# Antibody Fv variants against the fatty acid-CoA synthetase Faa4p

The target was the long chain fatty acid-CoA synthetase Faa4p from Mycobacteriaceae, possibly a single domain of it.

Target sequence: MPMQPTLRRAQSLRSSRTHRKSFPTIGQSFDIEVTRETSGWLIRIPEIGGVTRARHRATVELAAREYIAERTGIPIGYIAIFVARETG

Starting Fv, numbered sequentially along each chain: VH: QVQLVQSGAEVKKPGSSVKVSCKASGGSLYKYLISWVRQAPGQGLEYLGYILQALDIINYNEKFKGRVTITADKSTSTAYMELSSLRSEDTAVYYCARMAVFDGGGDGPFDVWGQGTMVTVSS VL: DVVMTQSPLSLPVTLGQPASISCRSSQSLLLENGNNYLNWFQQRPGQSPRRLIYKASNRASGVPDRFSGSGSGTDFTLKISRVEAEDVGVYYCMQNVDVPITFGQGTKLEIK

Folding the sequences together gives this model.
């Protein structure tokens, strides 16, 4: 199987292995990697092989959610973002 | 152009299960969200769930609470929806539909629908 | 769940005259990105649904320009500027902001 997304409870659980529980999640979580560029932010979304950009750091997560929704069809309100790496 | 071709009509007894297939011709389903929607006679459209096989993502409409199972087979470009513990109110046409690929500006959701599969539940 | 309410549910129209269908959602479909996640579908008798409009106002490929969508937030409208015989069928609005995906009840358009 290619990359399988892992459902996550809340942000910031990326760094430890945990057993999956039967607790509900707040949405479908995707990891992103963000890099500061001269005129904005580069957003990589490894789980779908996607790349997009945002002008301001404050809009990075929204830009990622919109990209994922449009690429996958998952309703945008059900998409959660975890910033796995940030450089710059 | 991609077409979604569904399996043929079925007549089922209450308490049994039905499994409807949805095969892509001219493309793959693996990287697309495939949704299942049903329509009882003379009624509106009702969402059952979706699968995005490439990401192992599945969502079920909570109304059906474990009676719906959605799967897909990459090698045959086919998605499946199984509804168990059938009741007469499950009599409906069952549709599959897919999300269009957005090349940074695509056409939005549910651009292609299957032809529908009539499932009749009667004793 | 997001409840979608259409009005009217039955719409007899004279050929060549305009038609208008209302859709109201129980929650705003307008997100921070400025897009409304509201879609319109047409179902002709005996056929599968066909997408007409996405993101409230964008016509899908191959849809005649007599169809237009408008509205924002919770109130949306589908308009047909001049109804033709081929427009007979049931029209559905649908939201794709959240799960479960939900549809309006449908509006049956008939030629009187």
């Amino acid at each position: 199987m290619p990359m399988q997304p892992t459902l996550r409870r809340a942000q910031s659980l990326r760094s430890s292995r945990t057993h999956r529980k039967s607790f509900p999640t707040i949405g479908q979580s995707f990891d992103i990697e963000v890099t500061r560029e001269t005129s904005g932010w580069l957003i990589r979304i490894p789980e779908i092989g996607g790349v997009t950009r945002a002008r301001h750091r404050a809009t990075v997560e929204l830009a990622a959610r919109e990209y994922i929704a449009e690429r996958t069809g998952i309703p945008i309100g059900y998409i959660a973002i975890f910033v796995a790496r940030e450089t710059g | 152009q991609v077409q979604l071709v569904q399996s043929g009509a079925e007549v089922k007894k209450p308490g049994s299960s039905v499994k409807v297939s949805c095969k892509a011709s001219g493309g793959s389903l693996y990287k697309y969200l495939i949704s299942w929607v049903r329509q009882a006679p003379g009624q509106g459209l009702e969402y059952l769930g979706y699968i995005l096989q490439a990401l192992d993502i599945i969502n079920y409409n909570e109304k059906f609470k474990g009676r719906v199972t959605i799967t897909a087979d990459k090698s045959t470009s086919t998605a499946y929806m199984e509804l168990s513990s059938l009741r007469s109110e499950d009599t409906a046409v069952y549709y599959c539909a897919r999300m269009a690929v957005f090349d940074g500006g695509g056409d939005g959701p549910f651009d292609v629908w299957g032809q529908g599969t009539m499932v009749t539940v009667s004793s | 769940d997001v409840v979608m309410t259409q009005s009217p549910l039955s719409l007899p129209v004279t050929l060549g005259q305009p038609a208008s269908i209302s859709c109201r959602s129980s929650q705003s479909l307008l997100l921070e990105n400025g897009n409304n996640y509201l879609n319109w579908f047409q179902q002709r008798p005996g056929q599968s649904p066909r997408r007409l409009i996405y993101k409230a106002s964008n016509r899908a490929s191959g849809v005649p320009d007599r169809f237009s969508g408008s509205g924002s937030g919770t109130d949306f409208t589908l308009k047909i500027s001049r109804v033709e015989a081929e427009d007979v069928g049931v029209y559905y609005c649908m939201q794709n902001v959240d799960v479960p995906i939900t549809f309006g009840q449908g509006t049956k358009l008939e030629i009187k």

Nothing was measured in the laboratory: all structures and outcomes are computed predictions.

Variant 1. Heavy N59R was combined with light N33E. Heavy N59, in CDR-H2, had grazed target Y78, while light N33, in CDR-L1, had hydrogen-bonded to target E66. The variant's predicted grip was far looser than that of the starting design, which remained the incumbent. No reliable pose emerged. A glutamate facing target E66 would plausibly turn a hydrogen bond into charge repulsion, but neither edit was tested alone.

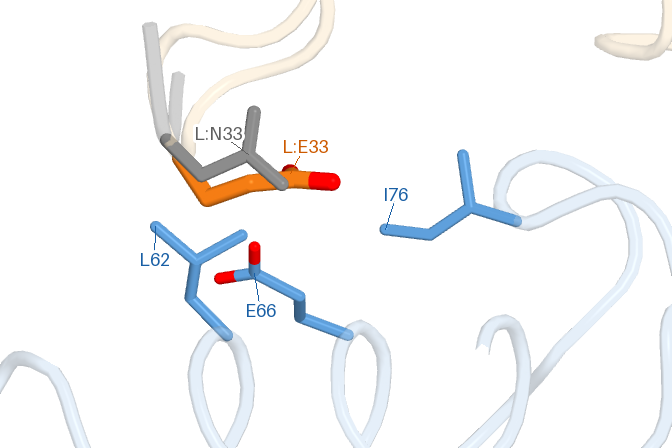
Light N33E is overlaid on the earlier pose near target L62, E66 and I76, with the old side chain gray, the new one orange and target residues blue. In every panel, a dashed line is a polar contact in that particular model; the description keeps to bonds found in a majority of the models.

Variant 2. Light Y37D and light V99W were made together. Light Y37, in CDR-L1, had rested on target I76, and light V99, in CDR-L3, on target P75 and Y78. The variant was predicted to bind far less strongly than the incumbent and could not be placed with confidence. A charge beside this hydrophobic stretch, crowding by tryptophan, or both may have been responsible.

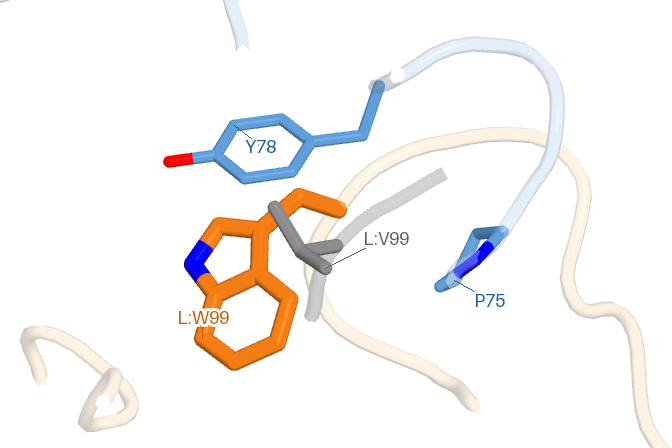
Light V99W is overlaid on the earlier pose beside target P75 and Y78.

Variant 3. Heavy Y30F was paired with heavy L55R. Heavy Y30, in CDR-H1, had made no consistent contact, whereas heavy L55, in CDR-H2, had lain against target F30 and I48. Under these edits, computed affinity fell steeply, and the pose was uncertain. Arginine would be a poor partner for two nonpolar side chains, although its effect could not be separated from that of heavy Y30F.

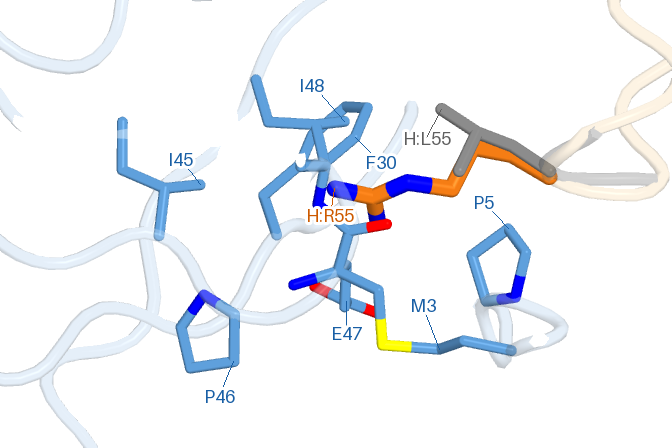
Heavy L55R is superimposed on the earlier pose among target residues including P5, F30, E47 and I48.

Variant 4. Heavy Y50I replaced a CDR-H2 tyrosine that had only brushed target I74, P75 and Y78. The modelled grip was much looser than before, with no dependable pose. Such faint contacts hardly explain so large a loss, though the ring may have supported the neighbouring binder loops.

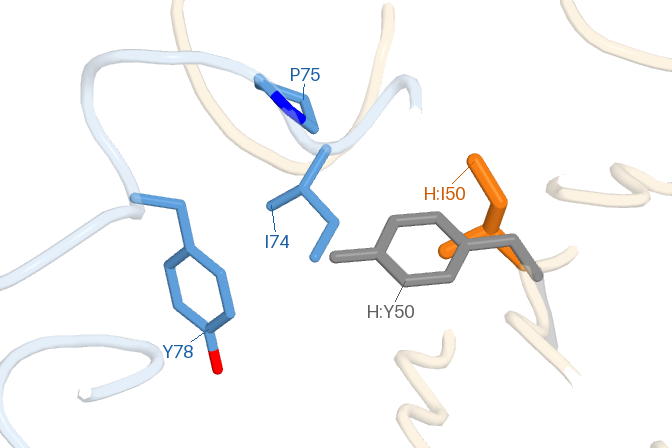
Heavy Y50I is overlaid on the earlier pose near target I74, P75 and Y78.

Variant 5. Heavy F102E changed a CDR-H3 residue in marginal contact with target R71. Predicted binding was far weaker than the incumbent's. No trustworthy pose was obtained, and so there was no evidence of a salt bridge to that arginine. The position may need a hydrophobic side chain despite the nearby positive charge.

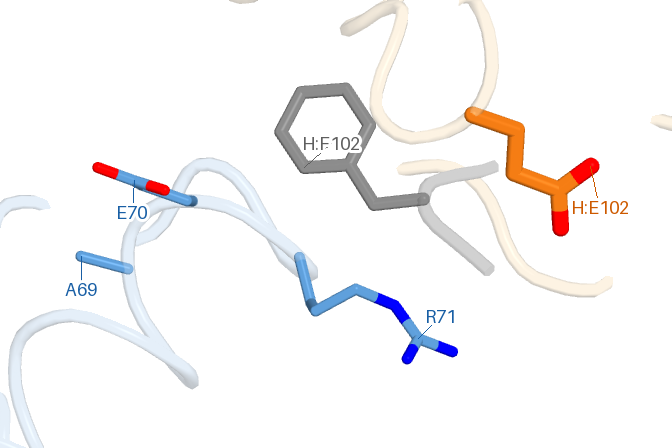
Heavy F102E is shown with target A69, E70 and R71.

Variant 6. Heavy Y30R altered, by itself, the CDR-H1 tyrosine that lacked any lasting target contact. Expected affinity dropped sharply, and the complex could not be modelled reliably. The contacts do not explain this result; an effect on loop shape is one possibility.

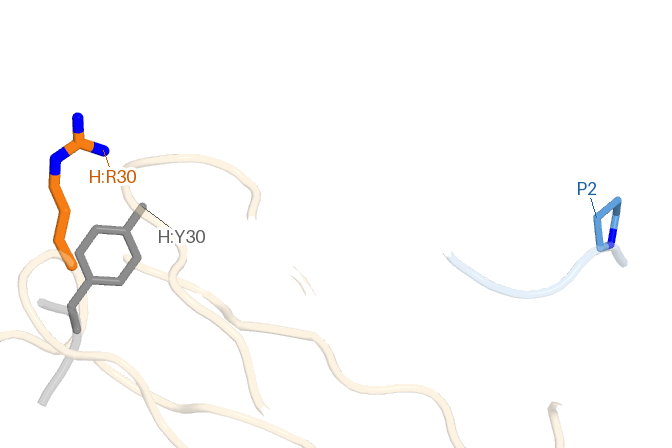
Heavy Y30R is shown with target P2.

Variant 7. Heavy M99S shortened a CDR-H3 residue that had leaned on target G73. The predicted grip was tighter than before, and the variant became the incumbent. The serine made no persistent target contact, and the pose shifted. Removing the long methionine may have let the Fv settle more favorably against the target loop.

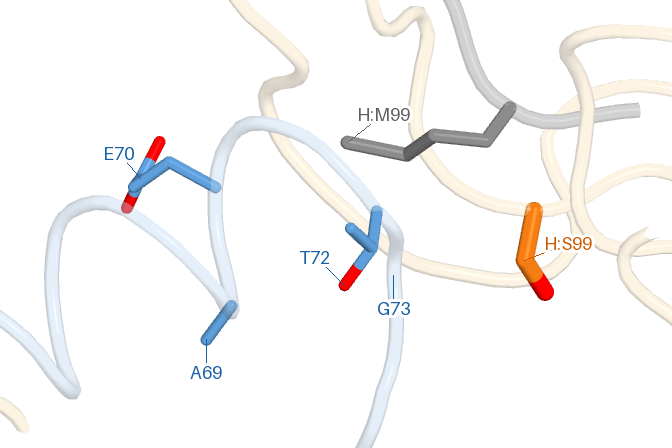
Heavy M99S is shown with target A69, E70, T72 and G73.

Variant 8. Heavy L52D, made with heavy S99 now in place, replaced a CDR-H2 leucine that had sat against target T72. The variant was predicted to bind much less strongly than the incumbent. Its placement was unresolved. Aspartate probably gave up a nonpolar contact while introducing a charge that is costly to withdraw from water.

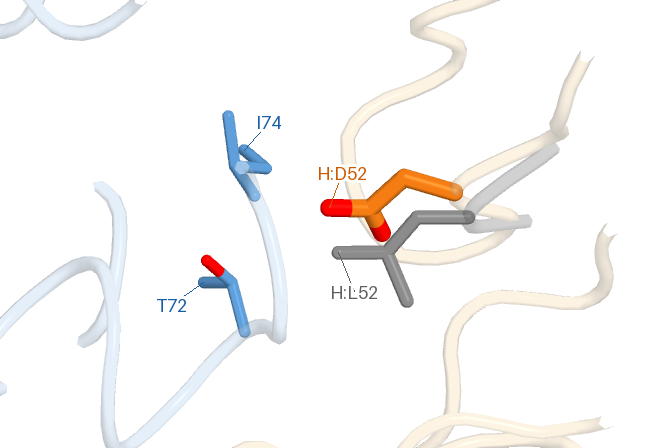
Heavy L52D is overlaid on the earlier pose near target T72 and I74.

Variant 9. Light K55G removed the CDR-L2 side chain that had formed a salt bridge with target E70. Computed affinity moved far downward, and no convincing pose remained. Loss of the charge pair is the simplest explanation, although glycine may also have made the loop more flexible.

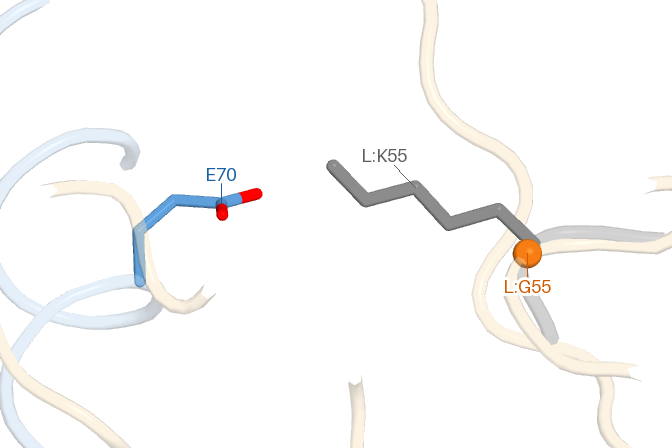
Light K55G is superimposed on the earlier pose beside target E70.

Variant 10. Light Y37F took the hydroxyl from the CDR-L1 tyrosine lying against target I76. The modelled grip was far looser than before, and the binding geometry was uncertain. Because the ring was retained, the hydroxyl appeared to matter, perhaps through a polar interaction within the Fv. The contact with target I76 alone does not account for the loss.

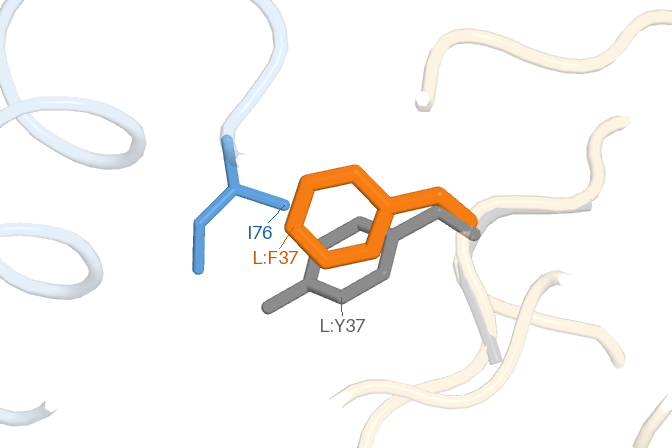
Light Y37F is overlaid on the earlier pose beside target I76.

Variant 11. Light L31F enlarged a CDR-L1 residue that had contacted only target I76. The variant was predicted to bind more strongly than the incumbent and replaced it. The pose shifted, with the phenylalanine reaching target L62, R65, I76 and G77, and light E32 regaining a contact with target L62. The broad ring probably bridged target helices that leucine could not span.

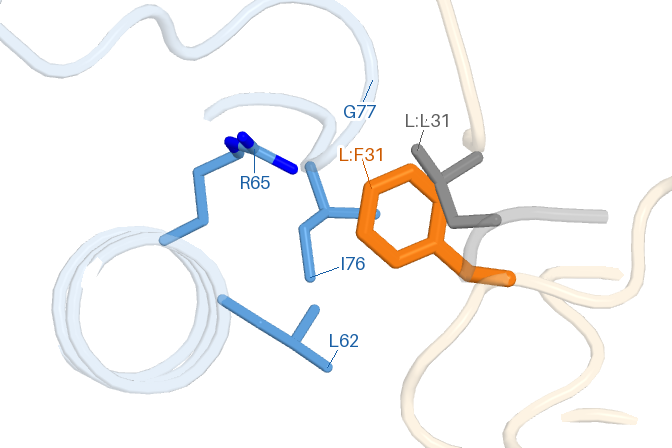
Light L31F is shown with target L62, R65, I76 and G77.

Variant 12. Heavy V101G and heavy F102L changed adjacent CDR-H3 residues. In the incumbent, heavy V101 had skimmed target E70 and R71, and heavy F102 had come to rest on target R71. Under the two edits, predicted affinity rose, and both were carried forward. Heavy G101 only grazed target R71, while heavy L102 nestled against target I48 and T72 and made a backbone hydrogen bond to target R71. Heavy L33 lost its contact with target I74. Glycine may have freed the loop to seat the leucine, but neither edit can be credited separately.

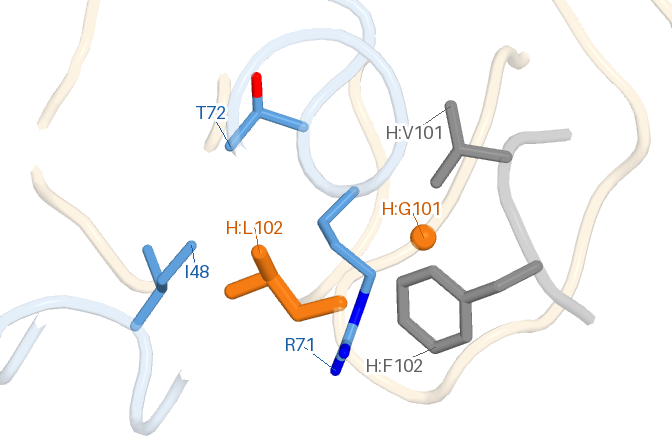
Heavy V101G and F102L are shown near target I48, R71 and T72, with the old binder overlaid on the new pose.

Variant 13. Light N35H replaced a CDR-L1 asparagine that by now had only slight contact with target E66. The predicted grip was about as tight as before, and the incumbent was retained. Histidine formed a hydrogen bond to target E66. That bond may have done little more than replace bonds to water.

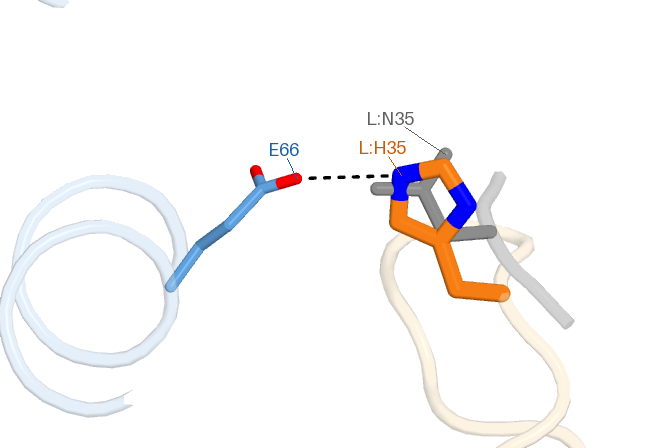
Light N35H is shown with target E66.

Variant 14. Light V97F changed a CDR-L3 residue whose backbone had hydrogen-bonded to the backbone of target G77. The variant was predicted to bind about as strongly as the incumbent and was not adopted. It kept that bond, added another to the backbone of target I76, and lay against both residues, while light F31 lost contact with target G77. The two rings may have competed for the same surface, cancelling any gain.

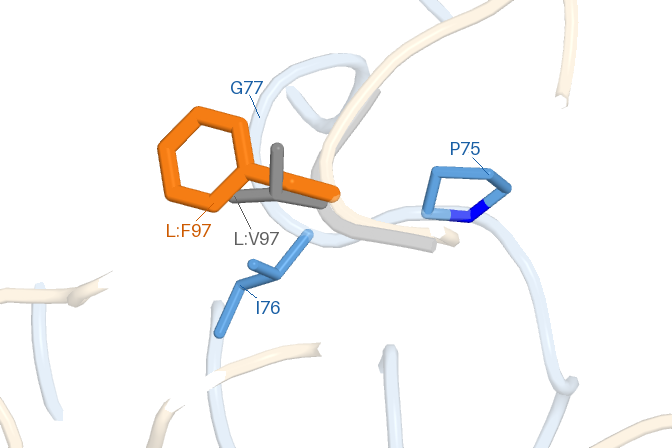
Light V97F is shown with target P75, I76 and G77.

Variant 15. Light Y37R put arginine in place of the CDR-L1 tyrosine contacting target I76. Expected affinity fell a long way, and no reliable pose was found. Together with the phenylalanine variant and the paired aspartate variant, this suggested that the site needs both the ring and the hydroxyl of tyrosine.

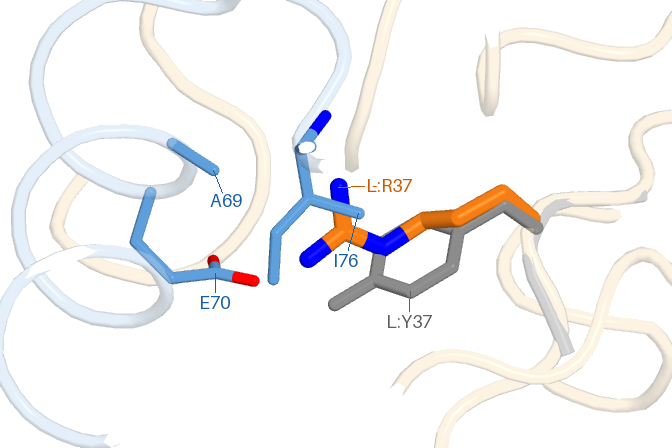
Light Y37R is overlaid on the earlier pose near target A69, E70 and I76.

Variant 16. Light V99I added one carbon to the CDR-L3 side chain seated on target P75 and Y78. The modelled grip was far looser than before, so valine stayed. Isoleucine touched the same two residues, but the pose shifted. The contacts alone do not explain the loss; a snug site with no spare room would fit both this result and the earlier variant containing light V99W.

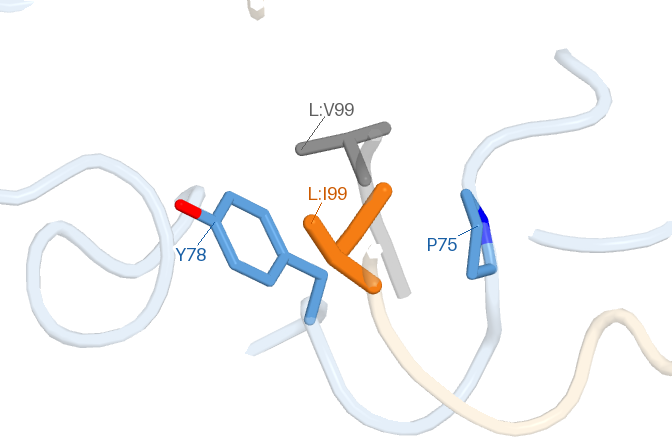
Light V99I is shown with target P75 and Y78.

Variant 17. Heavy L102W enlarged the CDR-H3 leucine that had contacted target I48 and T72 and made a backbone hydrogen bond to target R71. Computed affinity hardly moved, and the incumbent stood. Tryptophan preserved those interactions and added packing and a backbone-to-backbone hydrogen bond with target R71. The site seemed to accept hydrophobic side chains of different sizes without rewarding extra bulk.

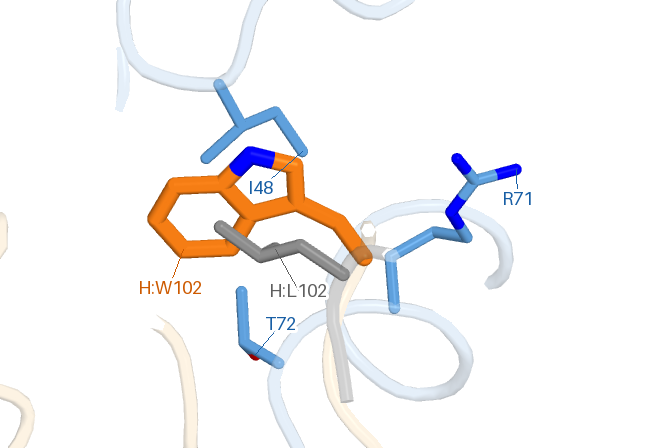
Heavy L102W is shown with target I48, R71 and T72.

The best design overall was variant 12, carrying heavy M99S, V101G and F102L together with light L31F. It was predicted to bind far more strongly than the starting Fv, and its interface was modelled with confidence.

Final sequence: VH: QVQLVQSGAEVKKPGSSVKVSCKASGGSLYKYLISWVRQAPGQGLEYLGYILQALDIINYNEKFKGRVTITADKSTSTAYMELSSLRSEDTAVYYCARSAGLDGGGDGPFDVWGQGTMVTVSS VL: DVVMTQSPLSLPVTLGQPASISCRSSQSLLFENGNNYLNWFQQRPGQSPRRLIYKASNRASGVPDRFSGSGSGTDFTLKISRVEAEDVGVYYCMQNVDVPITFGQGTKLEIK

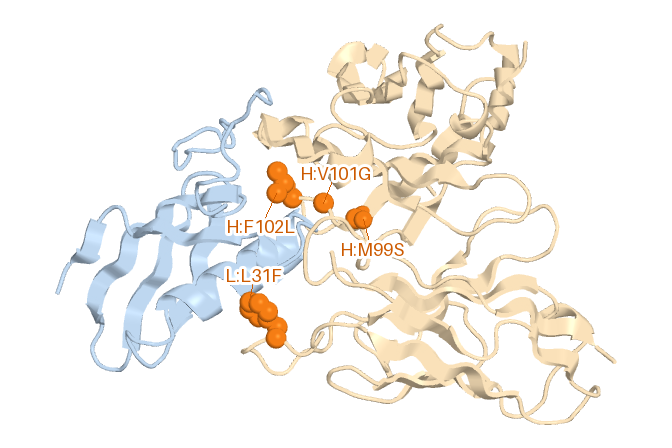
The whole final complex is shown with the target pale blue, the binder pale orange and the side chains that differ from the start as orange spheres.

The predictions favor a binder that covers target residues I74 to Y78 with closely fitted, largely nonpolar side chains. In the light chain, this means an aromatic F31 reaching from target I76 and G77 to target L62 and R65, tyrosine specifically at position 37, and a compact V99 alongside I101 on target P75. The favored polar anchors are light K55 paired with target E70, light N33 hydrogen-bonded to target E66, and the backbone of light V97 bonded to target G77.

In the heavy chain, the predictions favor hydrophobic L33, L52, L55 and I57, which together cover target Q28, F30, I48 and T72 to I74. In CDR-H3 they favor a small serine at heavy position 99, and glycine at 101 together with leucine or tryptophan at 102. Heavy Y30 and Y50 are best kept despite having little or no target contact. Edits to avoid are those that put charges at hydrophobic contacts, remove the salt bridge or enlarge light V99. Extra contacts from light H35, light F97 or heavy W102 brought no clear predicted gain.